The target is a DUF86 domain-containing protein from a marine sediment metagenome.

Target sequence: MAEQKALQKLLEQLEEHLLTIDQMSFTLEELLSSIDIQHLIERRLQLSIEICIDIASHVAAEKKLPGRERAADVFLLLGKHKIIDEKLAEKLARAVGFRNILIHEYAKINHHLVYHYYEQDLDDLRKFAQQIGNKFL

Starting nanobody, numbered sequentially rather than by an antibody scheme: QVQLQESGGGLVQPGGSLRLSCIASGRTSDIYIVGWFRQVPGKERTFVSGILWETDTPYYVNSVKGRFTISRDRAKNTVYLQMNSLKPEDTAVYYCAAYDYRLDKYYWGQGTQVTVSS

Computed backbone of the complex, before any changes:
């Protein structure tokens, strides 16, 4: 009851953030030329991936799965225990890598990397939310 | 664990070319990106170019676009940086780096000096 409600709230938060990204519409050229678009999309992607980490950590803790020390490992753990597809788990683990590159100062982000993720890889977060929702709600 | 070894640095005149190589050995299955950073004495390392390990998608900072090309030879497990139209401001120690997304850890090579001077 309380744990299912907490998970539902996290999924709603993820959906809200993904909708804010969906409401953005820009080309690669627009991204490269606007610092405002750069900062906004980078922050929204970072937050969306962080909510996915929170969801995965919540599920792993609820299921009492061991080996949850690193964020990328928590997604692989969910895949190993067939809570999500293993291929999707691998993609989400790599999304942690992308999020960490966004944060690290000396790994200063290339906006082509951001645009590629925005264009090609964002759907992985939606698939994650769908599989978790279908499994537990 | 990943070990990286750079080569190909040297002294060239402005407008010249160099090709840097980075041989990756060890376990590379958890690598997200391999790339090049450069460092001028007294300043922090800065990103130059990278290649996503899964897709071979290349990335460049604006100051090197059109002049530098990153590529990968999967058979040799080697990443190349072809540097054309070199300028004095490209003078730096160039480091190869690999980022392991599971450990959240960068592995660094020893660096190779590139000097662009008349």
């Amino acid at each position: 009851m309380a744990e299912q409600k907490a998970l539902q709230k996290l999924l709603e938060q993820l959906e809200e953030h993904l909708l804010t990204i969906d409401q953005m519409s820009f080309t690669l050229e627009e991204l490269l030329s606007s610092i405002d678009i750069q900062h906004l999309i980078e922050r929204r992607l970072q937050l969306s991936i962080e909510i996915c980490i929170d969801i995965a950590s919540h599920v792993a803790a609820e299921k009492k799965l061991p080996g949850r020390e690193r964020a990328a490992d928590v997604f692989l753990l969910l895949g190993k225990h067939k809570i999500i597809d293993e291929k999707l788990a691998e993609k989400l683990a790599r999304a942690v890598g992308f999020r960490n590159i966004l944060i690290h100062e000396y790994a200063k982000i290339n906006h082509h990397l951001v645009y590629h993720y925005y264009e090609q890889d964002l759907d992985d977060l939606r698939k994650f939310a769908q599989q978790i929702g279908n499994k537990f709600l | 664990q990943v070990q990286l070894q750079e080569s190909g640095g040297g002294l060239v005149q402005p407008g010249g070319s160099l090709r840097l190589s980075c041989i990756a050995s060890g376990r590379t299955s958890d690598i997200y990106i391999v790339g090049w950073f450069r460092q001028v004495p007294g300043k922090e390392r800065t990103f130059v170019s990278g290649i996503l390990w899964e897709t071979d998608t290349p990335y460049y900072v604006n100051s090197v676009k059109g002049r530098f090309t990153i590529s990968r030879d999967r058979a040799k497990n080697t990443v190349y940086l072809q540097m054309n139209s070199l300028k004095p401001e490209d003078t730096a120690v160039y480091y190869c780096a690999a980022y392991d997304y599971r450990l959240d850890k960068y592995y660094w090579g020893q660096g190779t000096q590139v000097t662009v001077s008349s």

All structures and binding outcomes here are computed, and none has been measured.

Problem: How does the starting design respond to T57S/D104L?

Solution: The calculation disfavors it and finds no reliable pose. Originally, binder Thr57 in CDR2 grazes target His116, while Asp104 in CDR3 rests on target Asn100 and hydrogen-bonds to target His104. Leucine cannot keep that bond, but either swap could be responsible. The start remains the running best.

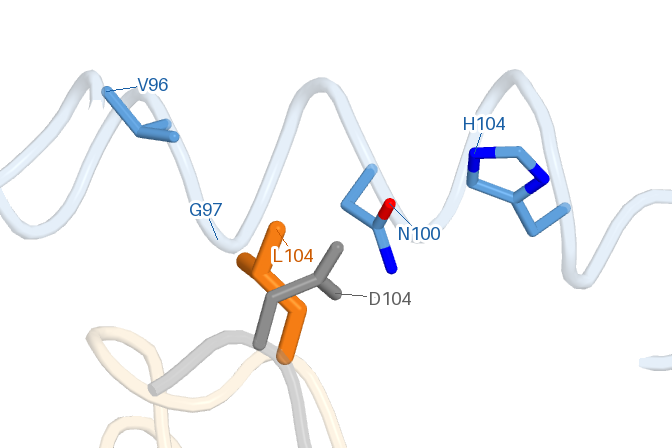
D104L near target Asn100 and His104, with the old side chain gray, the new one orange and target residues blue. Dashes in these pictures mark polar contacts in a single prediction; the text goes by what most predictions agree on, which may be fewer bonds.

Problem: What happens with Y99F/Y101F, both in CDR3?

Solution: This design is strongly disfavored, with no dependable pose. Binder Tyr99 lies against target Gly97 and Ile101 and hydrogen-bonds to Asn100, while binder Tyr101 covers target Ala93 and Arg94. Phenylalanine keeps each ring but drops its hydroxyl, so lost polar anchoring may matter here.

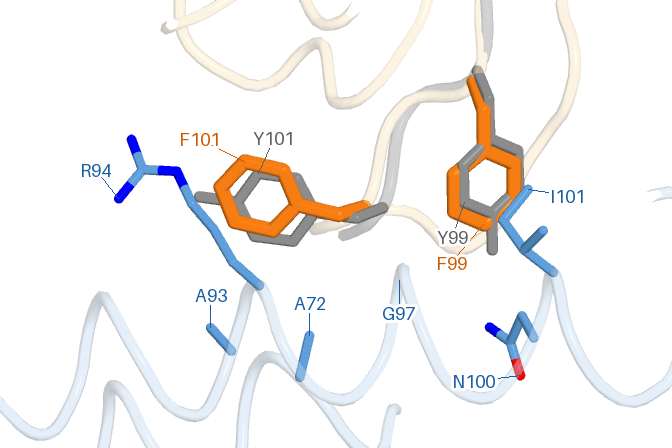
Y99F/Y101F beside target Ala93, Arg94, Gly97, Asn100 and Ile101.

Problem: How does Y59S/R102I compare with the start?

Solution: The calculation rates them about equally. In CDR2, Ser59 trades tyrosine's packing on target Asn110, His112 and Leu113 for a hydrogen bond to Asn110. In CDR3, Ile102 gives up arginine's salt bridge to target Asp73. New packing, including binder Phe47 on target Ile109, may compensate. Neither swap is kept.

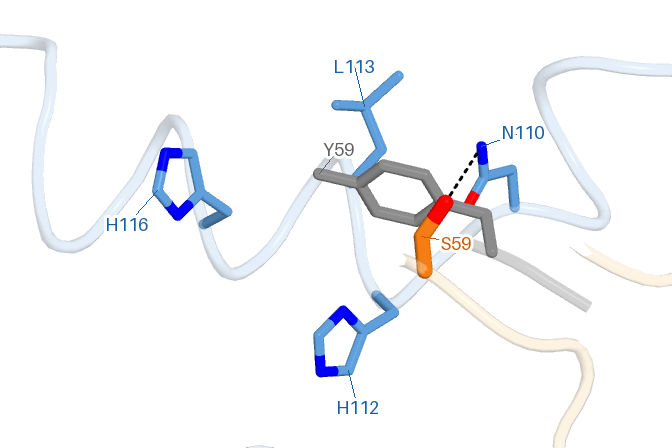
Y59S beside target Asn110, His112 and Leu113.

Problem: What does Y59N/Y106H do?

Solution: It leaves the prediction essentially level, so the start stays. Binder Asn59 only skims the patch that tyrosine covered. Binder His106 in CDR3 still packs against the target's own Tyr106 and adds a hydrogen bond to it, possibly offsetting that loss.

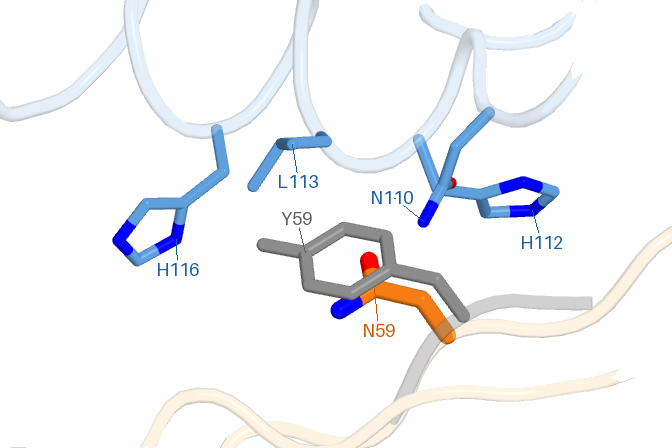
Y59N near target Asn110, His112 and Leu113.

Problem: How does Y59F/L103E fare?

Solution: It is favored by the calculation and becomes the running best. Binder Phe59 packs on target His112, Leu113 and now His116, leaving Asn110, and binder Thr57 also settles against His116. In CDR3, position 103 loses its backbone hydrogen bond to target Arg70 but places a negative charge nearby. Either ring placement or charge attraction could contribute.

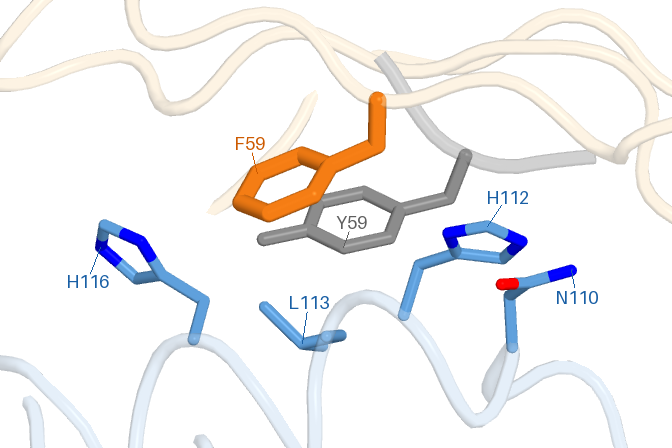
Y59F with target His112, Leu113 and His116.

Problem: What comes of adding Y99L/Y106F to that design?

Solution: The pair is disfavored and dropped. Binder Leu99 touches target Gly97 and Ile101 just as tyrosine did. Binder Phe106 packs on target Tyr106, whereas its predecessor now only brushes Ile101 and His104. These contacts do not explain the decline.

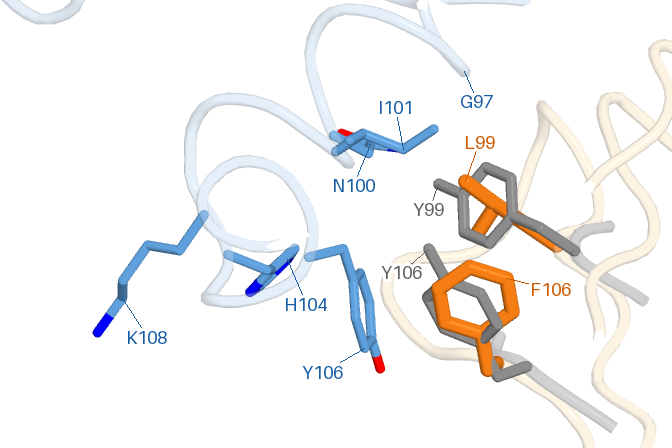
Y99L/Y106F near target Gly97, Ile101 and Tyr106.

Problem: What about Y32F/F59T?

Solution: The calculation disfavors this design too. In CDR1, Phe32 retains tyrosine's packing on target Arg94, Phe98 and Ile101 and adds Gly97. Binder Thr59 hydrogen-bonds to target Asn110 but abandons the His112, Leu113 and His116 surface. Losing that ring is a plausible cost, though the swaps are not separated.

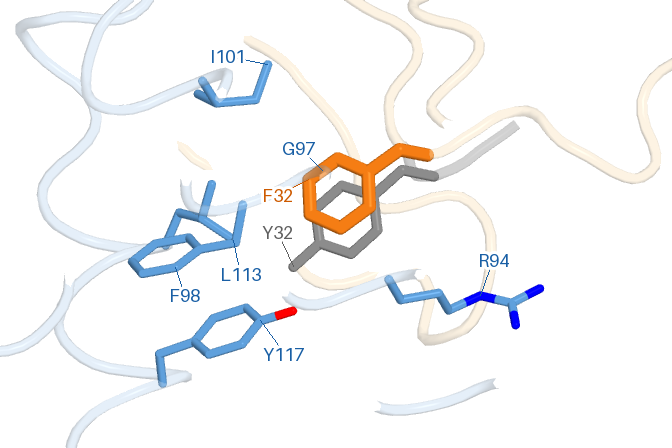
Y32F against target Arg94, Gly97, Phe98 and Ile101.

Problem: How does the running best take T55D/D104L?

Solution: This design is favored, and both swaps carry forward. Binder Leu104 exchanges the hydrogen bond to target His104 for packing on nonpolar Val96, still touching Asn100. In CDR2, Asp55 just reaches target His116, where threonine had no stable contact, and neighboring Glu54 gains a salt bridge to target Lys91. D104L was in a disfavored design earlier, so its partner swap or background appears to matter.

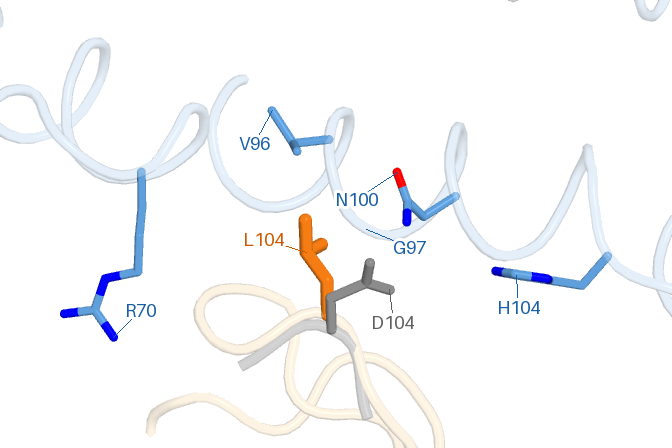
D104L beside target Val96, Asn100 and His104.

Problem: What is the effect of T57S/Y106D?

Solution: It is disfavored relative to the new running best. Binder Ser57, lacking threonine's methyl, loosens its contact with target His116. Binder Asp106 scarcely reaches target Tyr106, on which the old ring rested. Both side chains may be too small to maintain the packing.

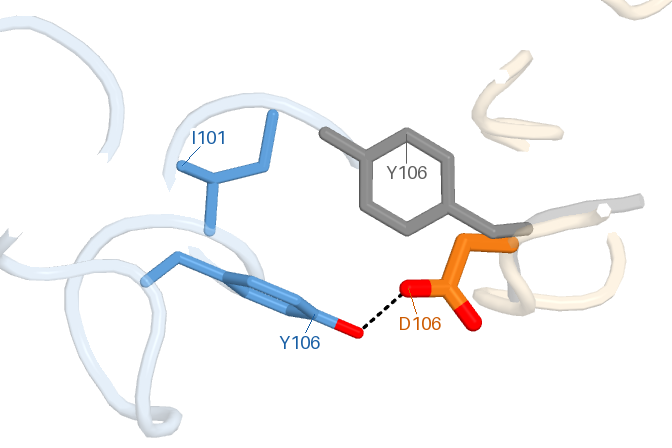
Y106D near target Ile101 and Tyr106.

Problem: Where does Y101F/Y106E land?

Solution: The calculation shows no clear preference, and the running best stands. Binder Phe101 still covers target Ala93 and Arg94, suggesting the hydroxyl is dispensable here. Binder Glu106, one carbon longer than aspartate, preserves the packing on target Tyr106.

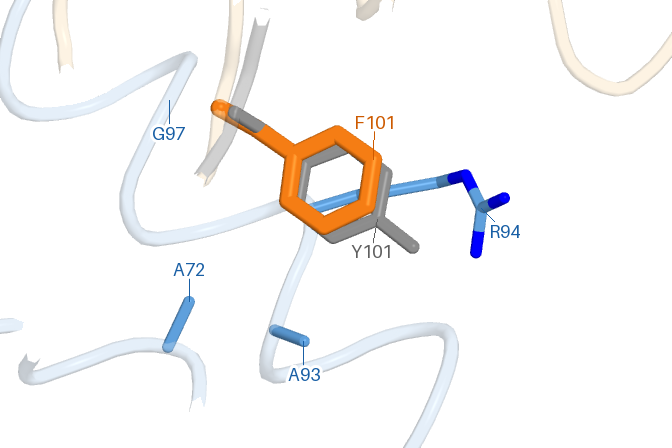
Y101F beside target Ala93 and Arg94.

Problem: How does Y32F/L52M turn out?

Solution: It is heavily disfavored. Binder Phe32 keeps tyrosine's contacts, and Met52 in CDR2 only grazes target Leu113, much like leucine. The salt bridge from binder Glu54 to target Lys91 disappears, which may contribute, but the contacts hardly account for so large a drop.

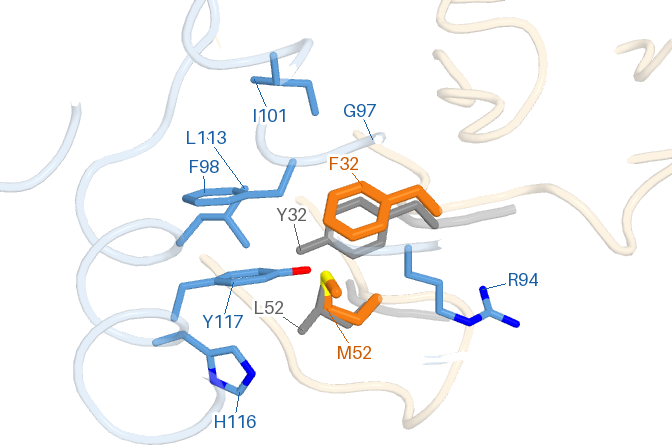
Y32F/L52M near target Arg94, Phe98, Ile101 and Leu113.

Problem: What results from Y99F/Y106E?

Solution: The calculation favors it, making it the running best. Binder Phe99 moves from target Gly97 and Ile101 to Tyr106 and Ile109, a loop surface suited to a nonpolar ring. Binder Glu106 stays against target Tyr106, while framework Phe37 gains target Ile109 and binder Tyr32 gains Gly97. Tyr99 had already lost its hydrogen bond to target Asn100, so shedding the hydroxyl may now cost little. The swaps may work jointly.

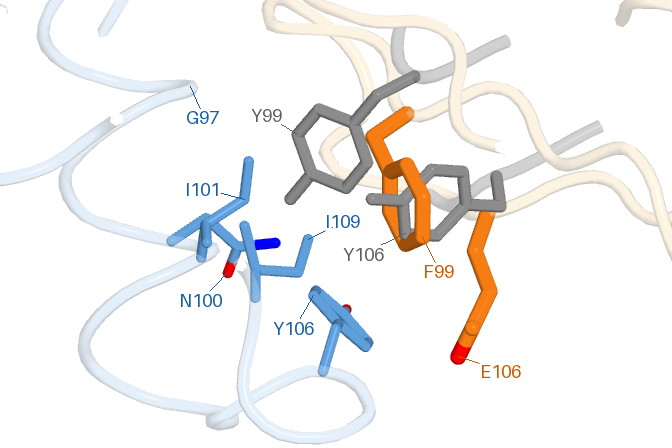
Y99F/Y106E among target Gly97, Ile101, Tyr106 and Ile109.

Problem: What follows from F99I/Y101D?

Solution: The design is sharply disfavored and yields no trustworthy pose. It removes the binder's rings from target Tyr106 and Ile109 and from Ala93 and Arg94. Aspartate could in principle pair with Arg94, but the result suggests that broad packing matters at one or both sites.

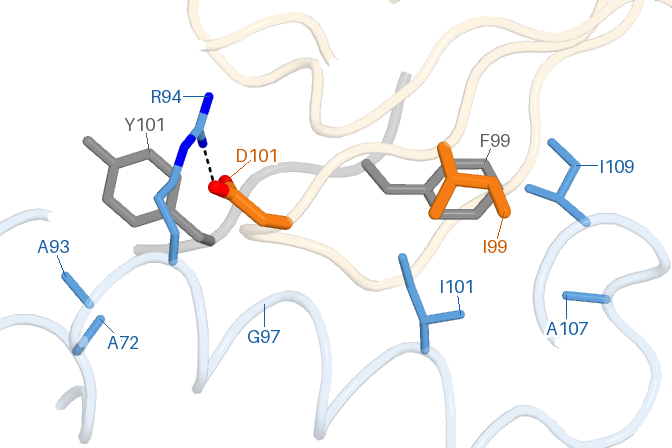
F99I/Y101D near target Ala93, Arg94 and Ile109.

Problem: How does Y32R/Y101F perform?

Solution: It is strongly disfavored, again without a reliable pose. Y101F was tolerated alongside Y106E, so suspicion falls on binder Arg32. It replaces a ring lying on target Gly97, Phe98 and Ile101 with a positive charge near target Arg94, probably a poor match.

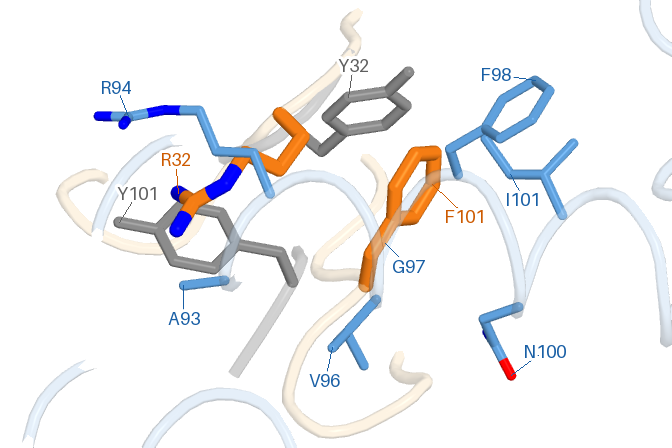
Y32R/Y101F laid onto the earlier design's pose, near target Arg94, Phe98 and Ile101.

Problem: What does the calculation make of L52Y/E106R?

Solution: It disfavors the pair by a wide margin and settles on no convincing pose. Binder Leu52 only skims target Leu113 and His116, yet tyrosine might crowd that spot. Binder Arg106 reverses the charge next to target Tyr106. Neither explanation can be singled out.

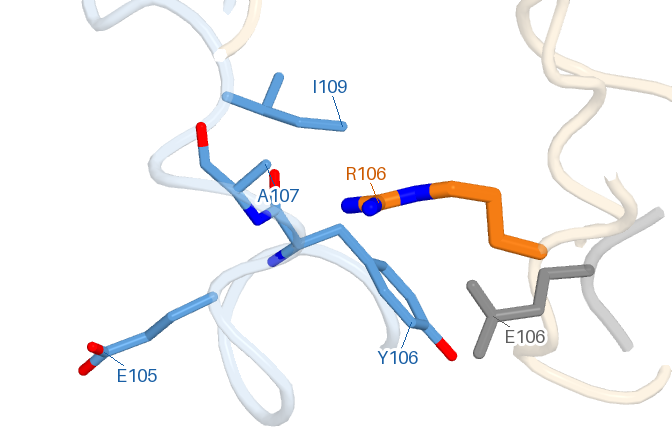
E106R laid onto the earlier design's pose, near target Tyr106.

Problem: How does F59H/E106Y compare with the running best?

Solution: It is strongly disfavored. Binder His59 keeps target Leu113 and His116 but loses His112, and the restored binder Tyr106 merely brushes target Ile101. Binder Phe99 slips off target Tyr106 toward Gly97 and Ile101, and Phe37 leaves target Ile109. This hints that Glu106 supports the ring's placement, although F59H may share the blame.

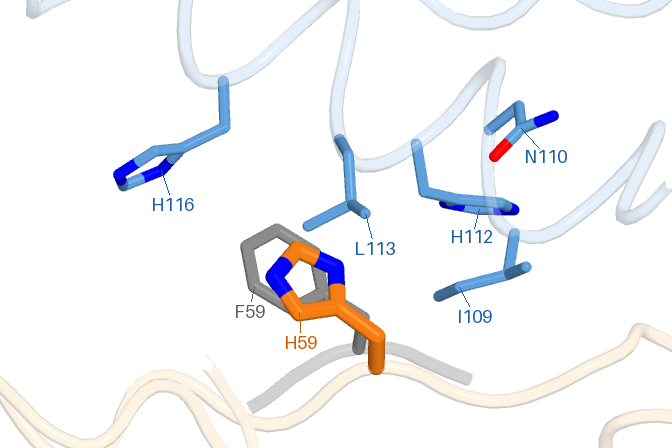
F59H beside target His112, Leu113 and His116.

The best design overall carries T55D/Y59F/Y99F/L103E/D104L/Y106E. The calculation favors it far above the start and is confident of its interface.

Final sequence: QVQLQESGGGLVQPGGSLRLSCIASGRTSDIYIVGWFRQVPGKERTFVSGILWEDDTPFYVNSVKGRFTISRDRAKNTVYLQMNSLKPEDTAVYYCAAFDYRELKEYWGQGTQVTVSS

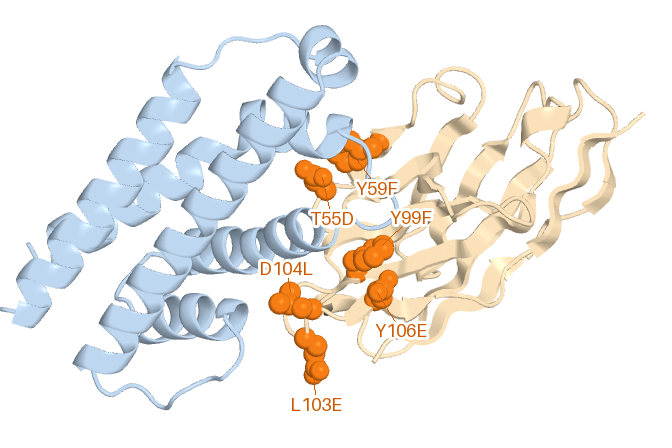
The final complex, with the target pale blue, the binder pale orange and side chains that differ from the start as orange spheres.

Against this target, the predictions favor aromatic packing flanked by salt bridges. Binder Tyr32 covers target Arg94, Gly97, Phe98 and Ile101, and a ring at binder 101 covers Ala93 and Arg94. Phe59 suits the target's His112, Leu113 and His116 patch, with Thr57 beside it. Phe99, Glu106 and framework Phe37 and Phe47 engage the target loop from Tyr106 to Ile109, while Leu104 meets target Val96.

In the final model, binder Glu54, Arg102 and Glu103 pair with target Lys91, Asp73 and Arg70, respectively, though Arg102 appeared replaceable early on.

The predictions argue against charges at binder positions 32 and 101, aliphatic residues at 99, serine at 57, aspartate or arginine at 106, and larger residues at 52. Phe32 also appears only in disfavored designs. Because every swap came with a partner, these preferences are inferences that may shift with the surrounding sequence.